# Side-chain replacements in a minibinder for a CENP-V/GFA domain protein

The binder covers a surface made largely of β-strands, bordered by loops and short stretches of helix, where hydrophobic and aromatic side chains lie among polar groups. This surface belongs to the target, a CENP-V/GFA domain-containing protein from Pseudomonadota.

Target sequence: MTDAPAIRHGGCLCGAVRYEADWPPEALVLCHCTHCQKQAGSALSVVAALRRDALRIHGTLKTYEDRGTSGQPVWRKFCPECGSPVVTDTPAVEAQGMIFLKAGTLDETADLAPTLHYWTQSAQGWFPFDGQIACQKTQ

Starting binder, 87 residues in four helices: GPEERLEKLKMQLKIMALLLIMAGHSDERLFRFIVEVVRQLHRLFGASYDLIVELFSEEMMKVIYEEEKEETRRIFARAKEYLREHQ

A model of the two together, with the target as the first chain:
Amino acid sequence: MTDAPAIRHGGCLCGAVRYEADWPPEALVLCHCTHCQKQAGSALSVVAALRRDALRIHGTLKTYEDRGTSGQPVWRKFCPECGSPVVTDTPAVEAQGMIFLKAGTLDETADLAPTLHYWTQSAQGWFPFDGQIACQKTQ
Amino acid sequence: GPEERLEKLKMQLKIMALLLIMAGHSDERLFRFIVEVVRQLHRLFGASYDLIVELFSEEMMKVIYEEEKEETRRIFARAKEYLREHQ
């Protein structure tokens, strides 16, 4: 049983972008895809899948329009001042009433409990998978 | 209850479909991802592979372009056969 707060706060590194997120999200996942690795500058992103109305953003995000191989645009939104990636969106995500938050930008992260690995086929070989999260590592 | 577990499973599959749209992928990467998702959610929810594949395909059809649907269905069918053979 989690006693996590009903609202979590976060923002970019410099503070120009802040947000409030109703908690818990619909899913909290570790994304190992190469676009997440590059955008985050890290081995992975921690992604919170939220209903759009669960996230309230203050400040201005800049959008980089990327594309998945599906042909749909992917809107990677980040703070224009400090570069922190904050949300990722697509027309499909918007149409389904969802938004994806980069959970690494939350003010408190130590009690996060991701439940799934996403796209482990691109996971860094040095990343230690433990037995606490259901996953299958593949080449 | 069972109704609530099914709705949670469907929500997870919706999220996986949406995440897939954002990833760069080839047909082979999609196949491997489907297998990965189905196995993870089978372990978490206890639902059969066939049910999870069917629900996942339904969620994918909601979020992909019309011209992608026929090929995507073929990949899901391939994943279903693979999972039956490699339980």

Every structure and binding outcome here comes from computational prediction rather than measurement. Each mutant is made from, and compared with, the best design so far, called the parent.

## I64L

Is predicted binding better after I64L, or not? It is worse, so the parent stays. Binder loop residue I64 only grazes target Q72, and leucine has no lasting target contact. So small a change does not readily explain the result.

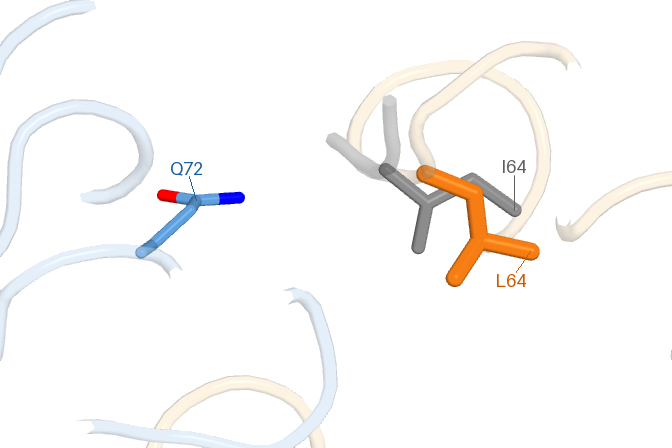
I64L beside target Q72, with the old side chain gray, the new one orange and target residues blue. In every panel, a dashed line is a polar contact in that particular model; the description keeps to bonds found in a majority of the models.

## G24P

Does G24P improve predicted binding? Yes, and this mutant becomes the parent. The glycine, in the loop after helix 1, only skims target G68, T69 and W119. Proline rests against target G68, and the neighboring binder A23 gains a backbone hydrogen bond to target T69. Proline restricts backbone motion, so it may hold the loop in a shape that fits.

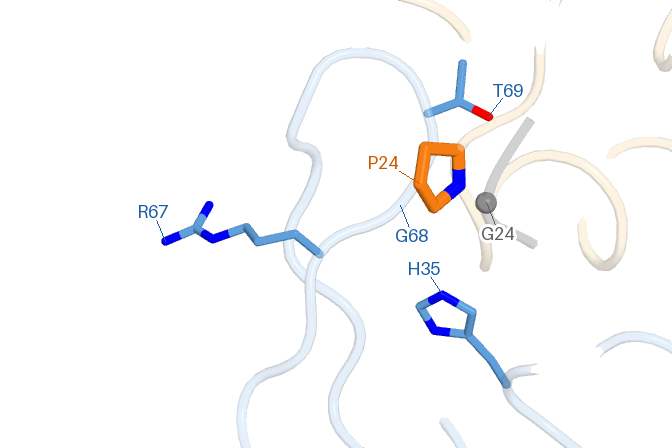
G24P with target H35, R67, G68 and T69.

## Q40M

Suppose Q40M is present. Is the binder predicted to be poorer? No, about as good as before, and the parent stays. On helix 2, both side chains touch target L116, but methionine cannot make glutamine's hydrogen bond to the target H117 backbone. That bond appears dispensable here.

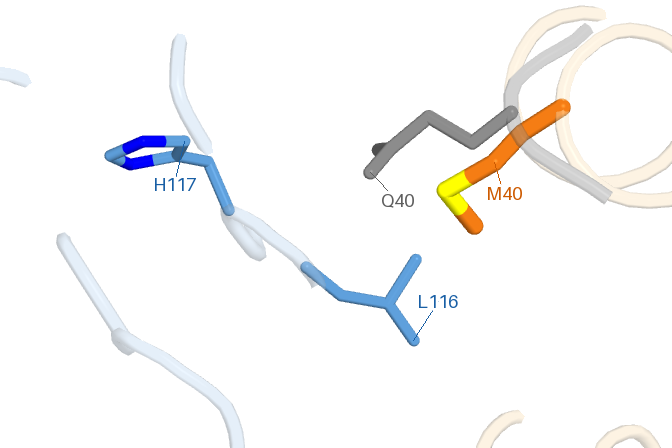
Q40M with target L116 and H117.

## L19F/L20F

Consider L19F/L20F. Does it raise, lower or preserve modelled binding? It preserves it, and the pair is not kept. On helix 1, binder F19 retains leucine's contacts with target V29, F100 and Y118 and also reaches C31 and V47. Binder F20 adds packing against target T69 and W119. The extra contact brings no net benefit, though one replacement could be offsetting the other.

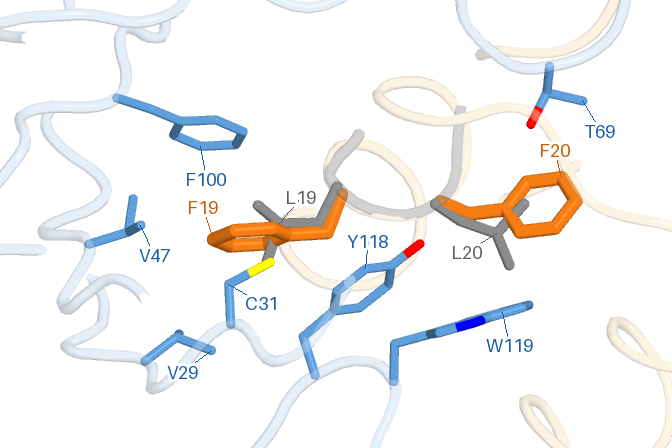
L19F/L20F with target V29, C31, V47, T69, F100, Y118 and W119.

## L44M

Is computed binding better after L44M? It is unchanged, so leucine stays. The longer methionine on helix 2 settles against target L116, which leucine only brushes. Meanwhile, binder L19 and L20 lose their backbone hydrogen bonds to target Y118, possibly cancelling any gain.

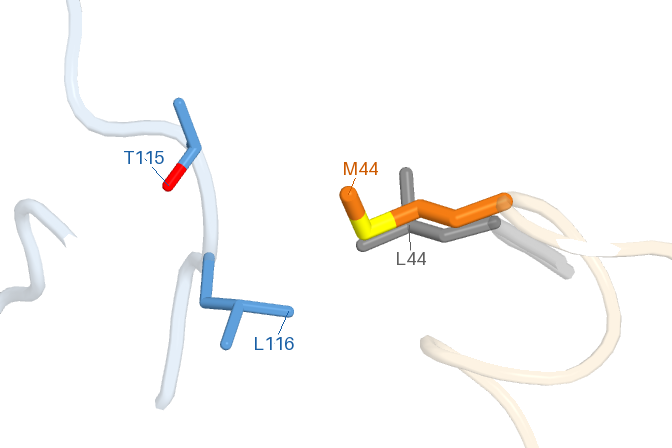
L44M with target T115 and L116.

## R29T/E68L

Does R29T/E68L represent a predicted improvement? No, it is neither better nor worse, and the parent stays. On helix 2, threonine keeps arginine's contact with target W119 but loses the hydrogen bonds to target Q121 and S122. On helix 4, leucine lies against target S70 as glutamate does. The arginine's long polar reach seems unnecessary here.

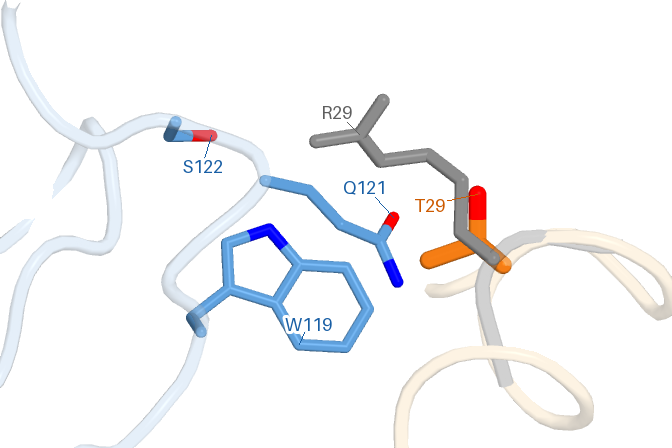
R29T with target W119, Q121 and S122.

## M16A/L20A

Suppose the binder carries M16A/L20A. Is it expected to bind more poorly? No, better, and both replacements carry forward. On helix 1, binder M16 only grazes target V29, L116 and Y118, whereas alanine sits against Y118. Binder position 20 keeps its backbone hydrogen bond to target T69 and loses the one to Y118.

Elsewhere, binder A23 now meets target C33, and binder E36 lies against target Y118 and W119. Alanine is small and favors helices, so it may let the binder settle closer. Neither replacement can be credited alone.

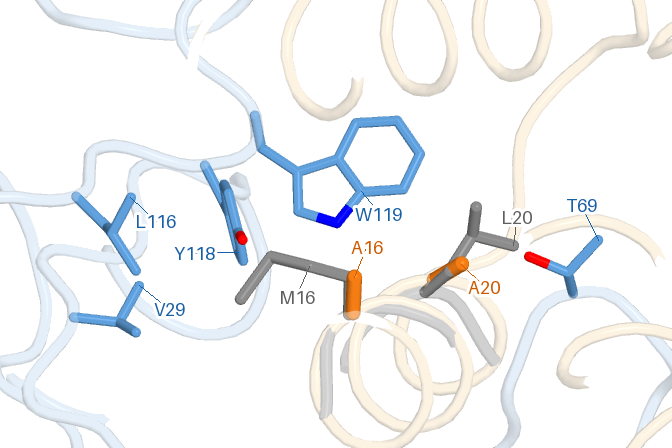
M16A/L20A with target V29, T69, L116, Y118 and W119.

## L19F/E68D

Consider L19F/E68D. Does it raise, lower or preserve predicted binding? It raises it, making this the parent. Binder L19 touches target F100 and Y118, and phenylalanine extends that hydrophobic contact to V29, C31 and V47. At binder position 68, the shorter aspartate turns simple contact with target S70 into a hydrogen bond.

L19F gives no predicted gain alongside L20F. The ring may need small neighbors, or the aspartate may supply the benefit.

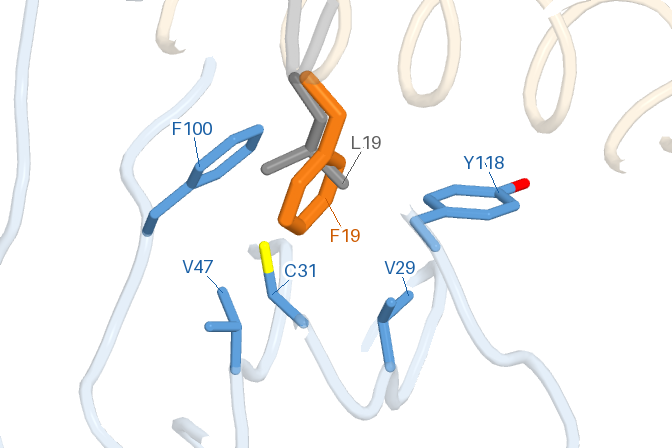
L19F with target V29, C31, V47, F100 and Y118.

## E36W/Y65L

Is modelled binding better after E36W/Y65L, or not? It is worse, and the pair is dropped. From helix 2, binder E36 hydrogen-bonds to the backbone of target W119 and T120 and to the T120 side chain. Tryptophan trades these for a bond to the target H117 backbone and contact with I133 and A134. Binder loop position 65 loses target S70 but keeps Q72. Losing the glutamate's network is a plausible cause, though it is not isolated.

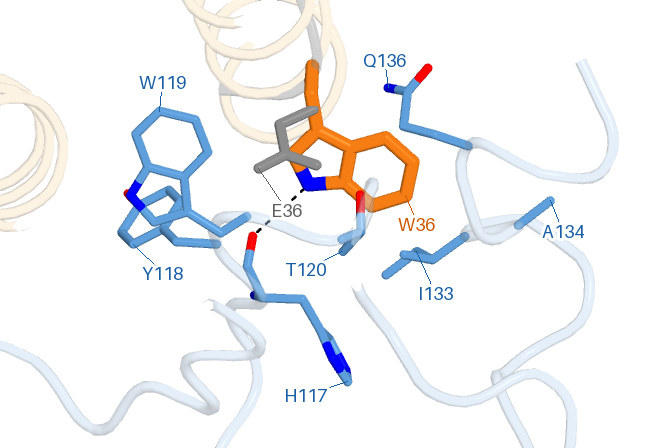
E36W with target H117, Y118, W119, T120, I133 and A134.

## I15E/I21R

Does I15E/I21R improve computed binding? No, it is a regression, and the parent stays. On helix 1, binder I15 nestles against target E26, A27, A49 and M98. Glutamate loses the A27 contact and brings a negative charge near target E26, probably causing repulsion. Arginine at binder position 21 shifts its packing from target T69 to Q72 and may also contribute.

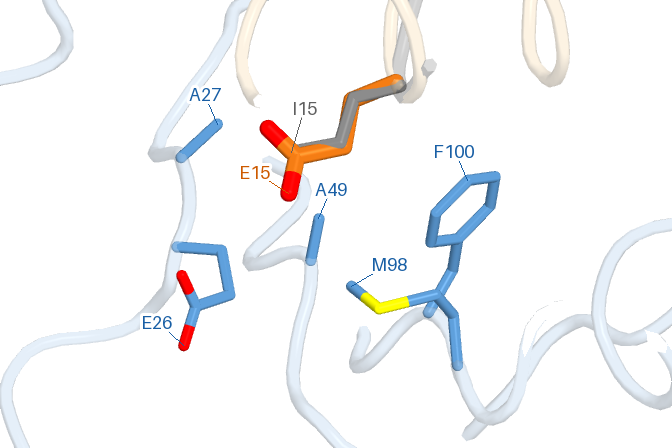
I15E with target E26, A27, A49, M98 and F100.

## A23P/F33Y

Suppose A23P/F33Y is present. Does predicted binding suffer? No, it is about as good as before, and the parent stays. The loop proline keeps alanine's contacts with target C33, T69 and W119. On helix 2, tyrosine meets target Y118 and W119 as phenylalanine does, and its hydroxyl adds no bond to the target.

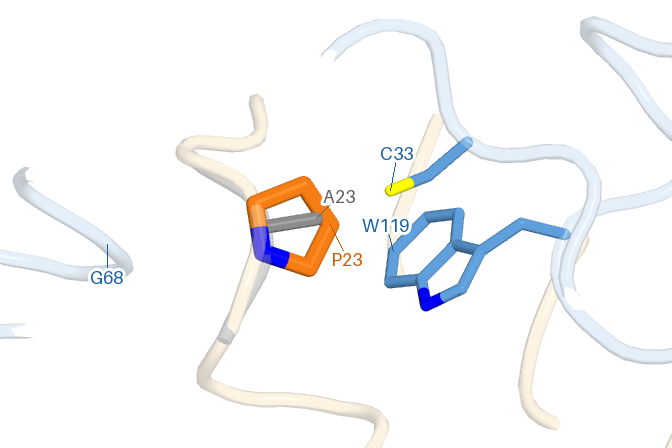
A23P with target C33, G68 and W119.

## H25S/R43L

Does H25S/R43L raise, lower or preserve expected binding? It preserves it, leaving the parent in place. Binder loop residue H25 hydrogen-bonds to target T69 and leans on W119, while serine hardly reaches either. A new backbone-to-backbone bond between binder A23 and target T69 may compensate. Binder position 43, on helix 2, has no persistent target contact in either form.

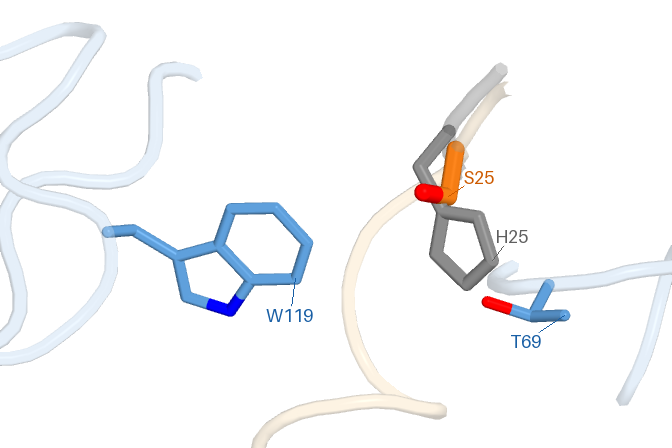
H25S with target T69 and W119.

## H25Y

Is predicted binding better after H25Y? It is unchanged, so histidine stays. Tyrosine keeps a ring against target T69 and W119 but loses the hydrogen bond to T69. As with serine, this suggests the bond is optional.

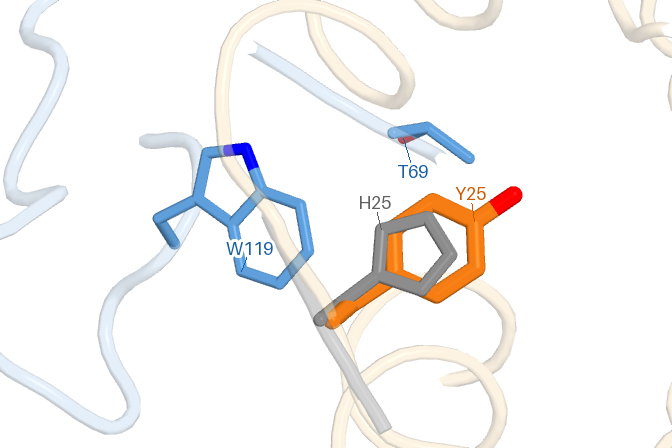
H25Y with target T69 and W119.

## M22S/Y82T

Does M22S/Y82T improve modelled binding? No, it is neither better nor worse, and is not kept. At the end of helix 1, binder M22 covers target V74, T90 and F100, which the short serine only brushes. Binder position 82, on helix 4, makes no lasting target contact either way. The contacts do not explain why the lost packing is tolerated.

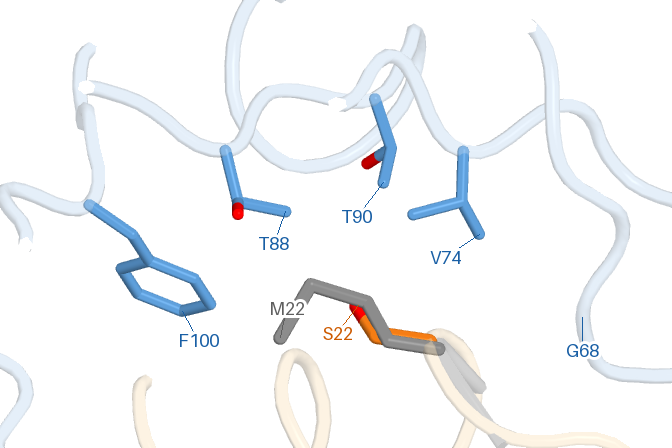
M22S with target G68, V74, T88, T90 and F100.

## L44F

Suppose L44F is present. Is the binder predicted to be poorer? No, about the same, and the parent stays. In this parent, leucine already rests on target L116, and phenylalanine adds target T115. Together with L44M, this suggests that several hydrophobic side chains serve equally well.

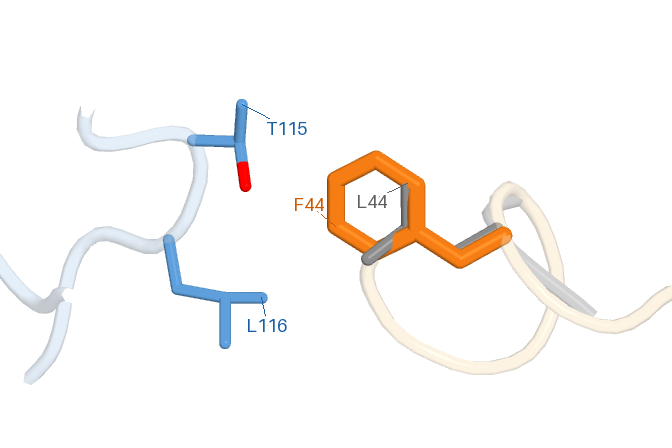
L44F with target T115 and L116.

## I15M/D68L

Consider I15M/D68L. Does it raise, lower or preserve computed binding? It lowers it, and the pair is dropped. Methionine loses isoleucine's contact with target E26, while binder M11, K14 and L18 all lose contact with target M98. Leucine cannot make aspartate's hydrogen bond to target S70. Either looser packing along helix 1 or the missing bond could be responsible.

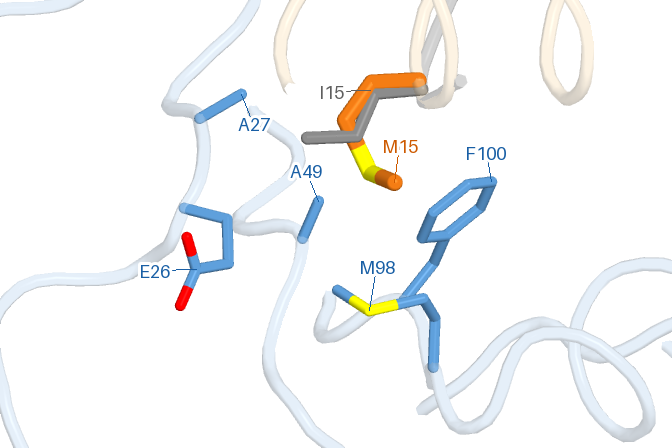
I15M with target E26, A27, A49, M98 and F100.

## M11I/L18I

Is predicted binding better after M11I/L18I, or not? It is unchanged, and the parent stays. On helix 1, binder position 11 keeps target E26 but loses M98. Binder position 18 keeps target V93 and F100 but loses A92, Q96 and M98. Why this thinner packing suffices is unclear from the contacts.

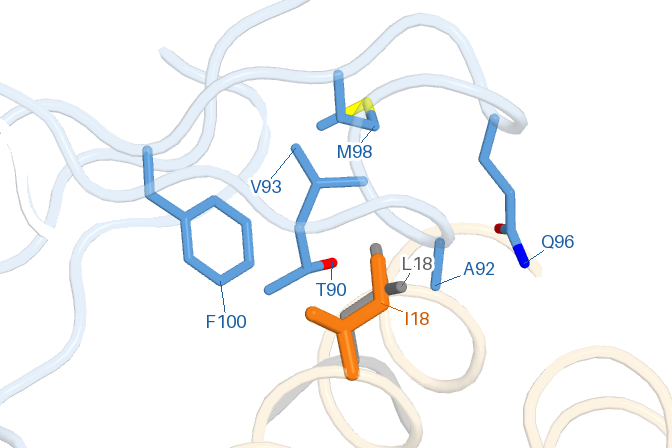
L18I with target T90, A92, V93, Q96, M98 and F100.

## What this target wants from a binder

The best design carries M16A/L19F/L20A/G24P/E68D and is predicted to bind far better than the starting one.

Its sequence: GPEERLEKLKMQLKIAALFAIMAPHSDERLFRFIVEVVRQLHRLFGASYDLIVELFSEEMMKVIYEEDKEETRRIFARAKEYLREHQ

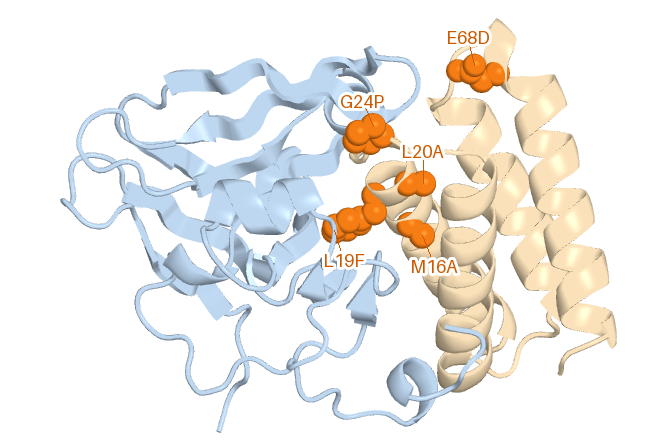
The final complex, with the target pale blue, the binder pale orange and side chains that differ from the start as orange spheres.

Helix 1, the following loop and helix 2 carry most of the modelled interface. The predictions favor proline at binder position 24, the only beneficial replacement tested alone. On the evidence of paired replacements, they also favor isoleucine at 15 and phenylalanine at 19 against the target's hydrophobic strands, with small alanines at 16 and 20. They favor hydrogen-bond acceptors at binder positions 36 and 68: glutamate facing target W119 and T120, and aspartate facing target S70.

Binder positions 11, 18, 22, 23, 25, 29, 33, 40 and 44 touch the target but tolerate the replacements tried, and extra contact alone does not ensure a predicted gain. The predictions argue against I64L and, less certainly because each comes paired, against glutamate or methionine at binder position 15 and tryptophan in place of the hydrogen-bonding glutamate at 36.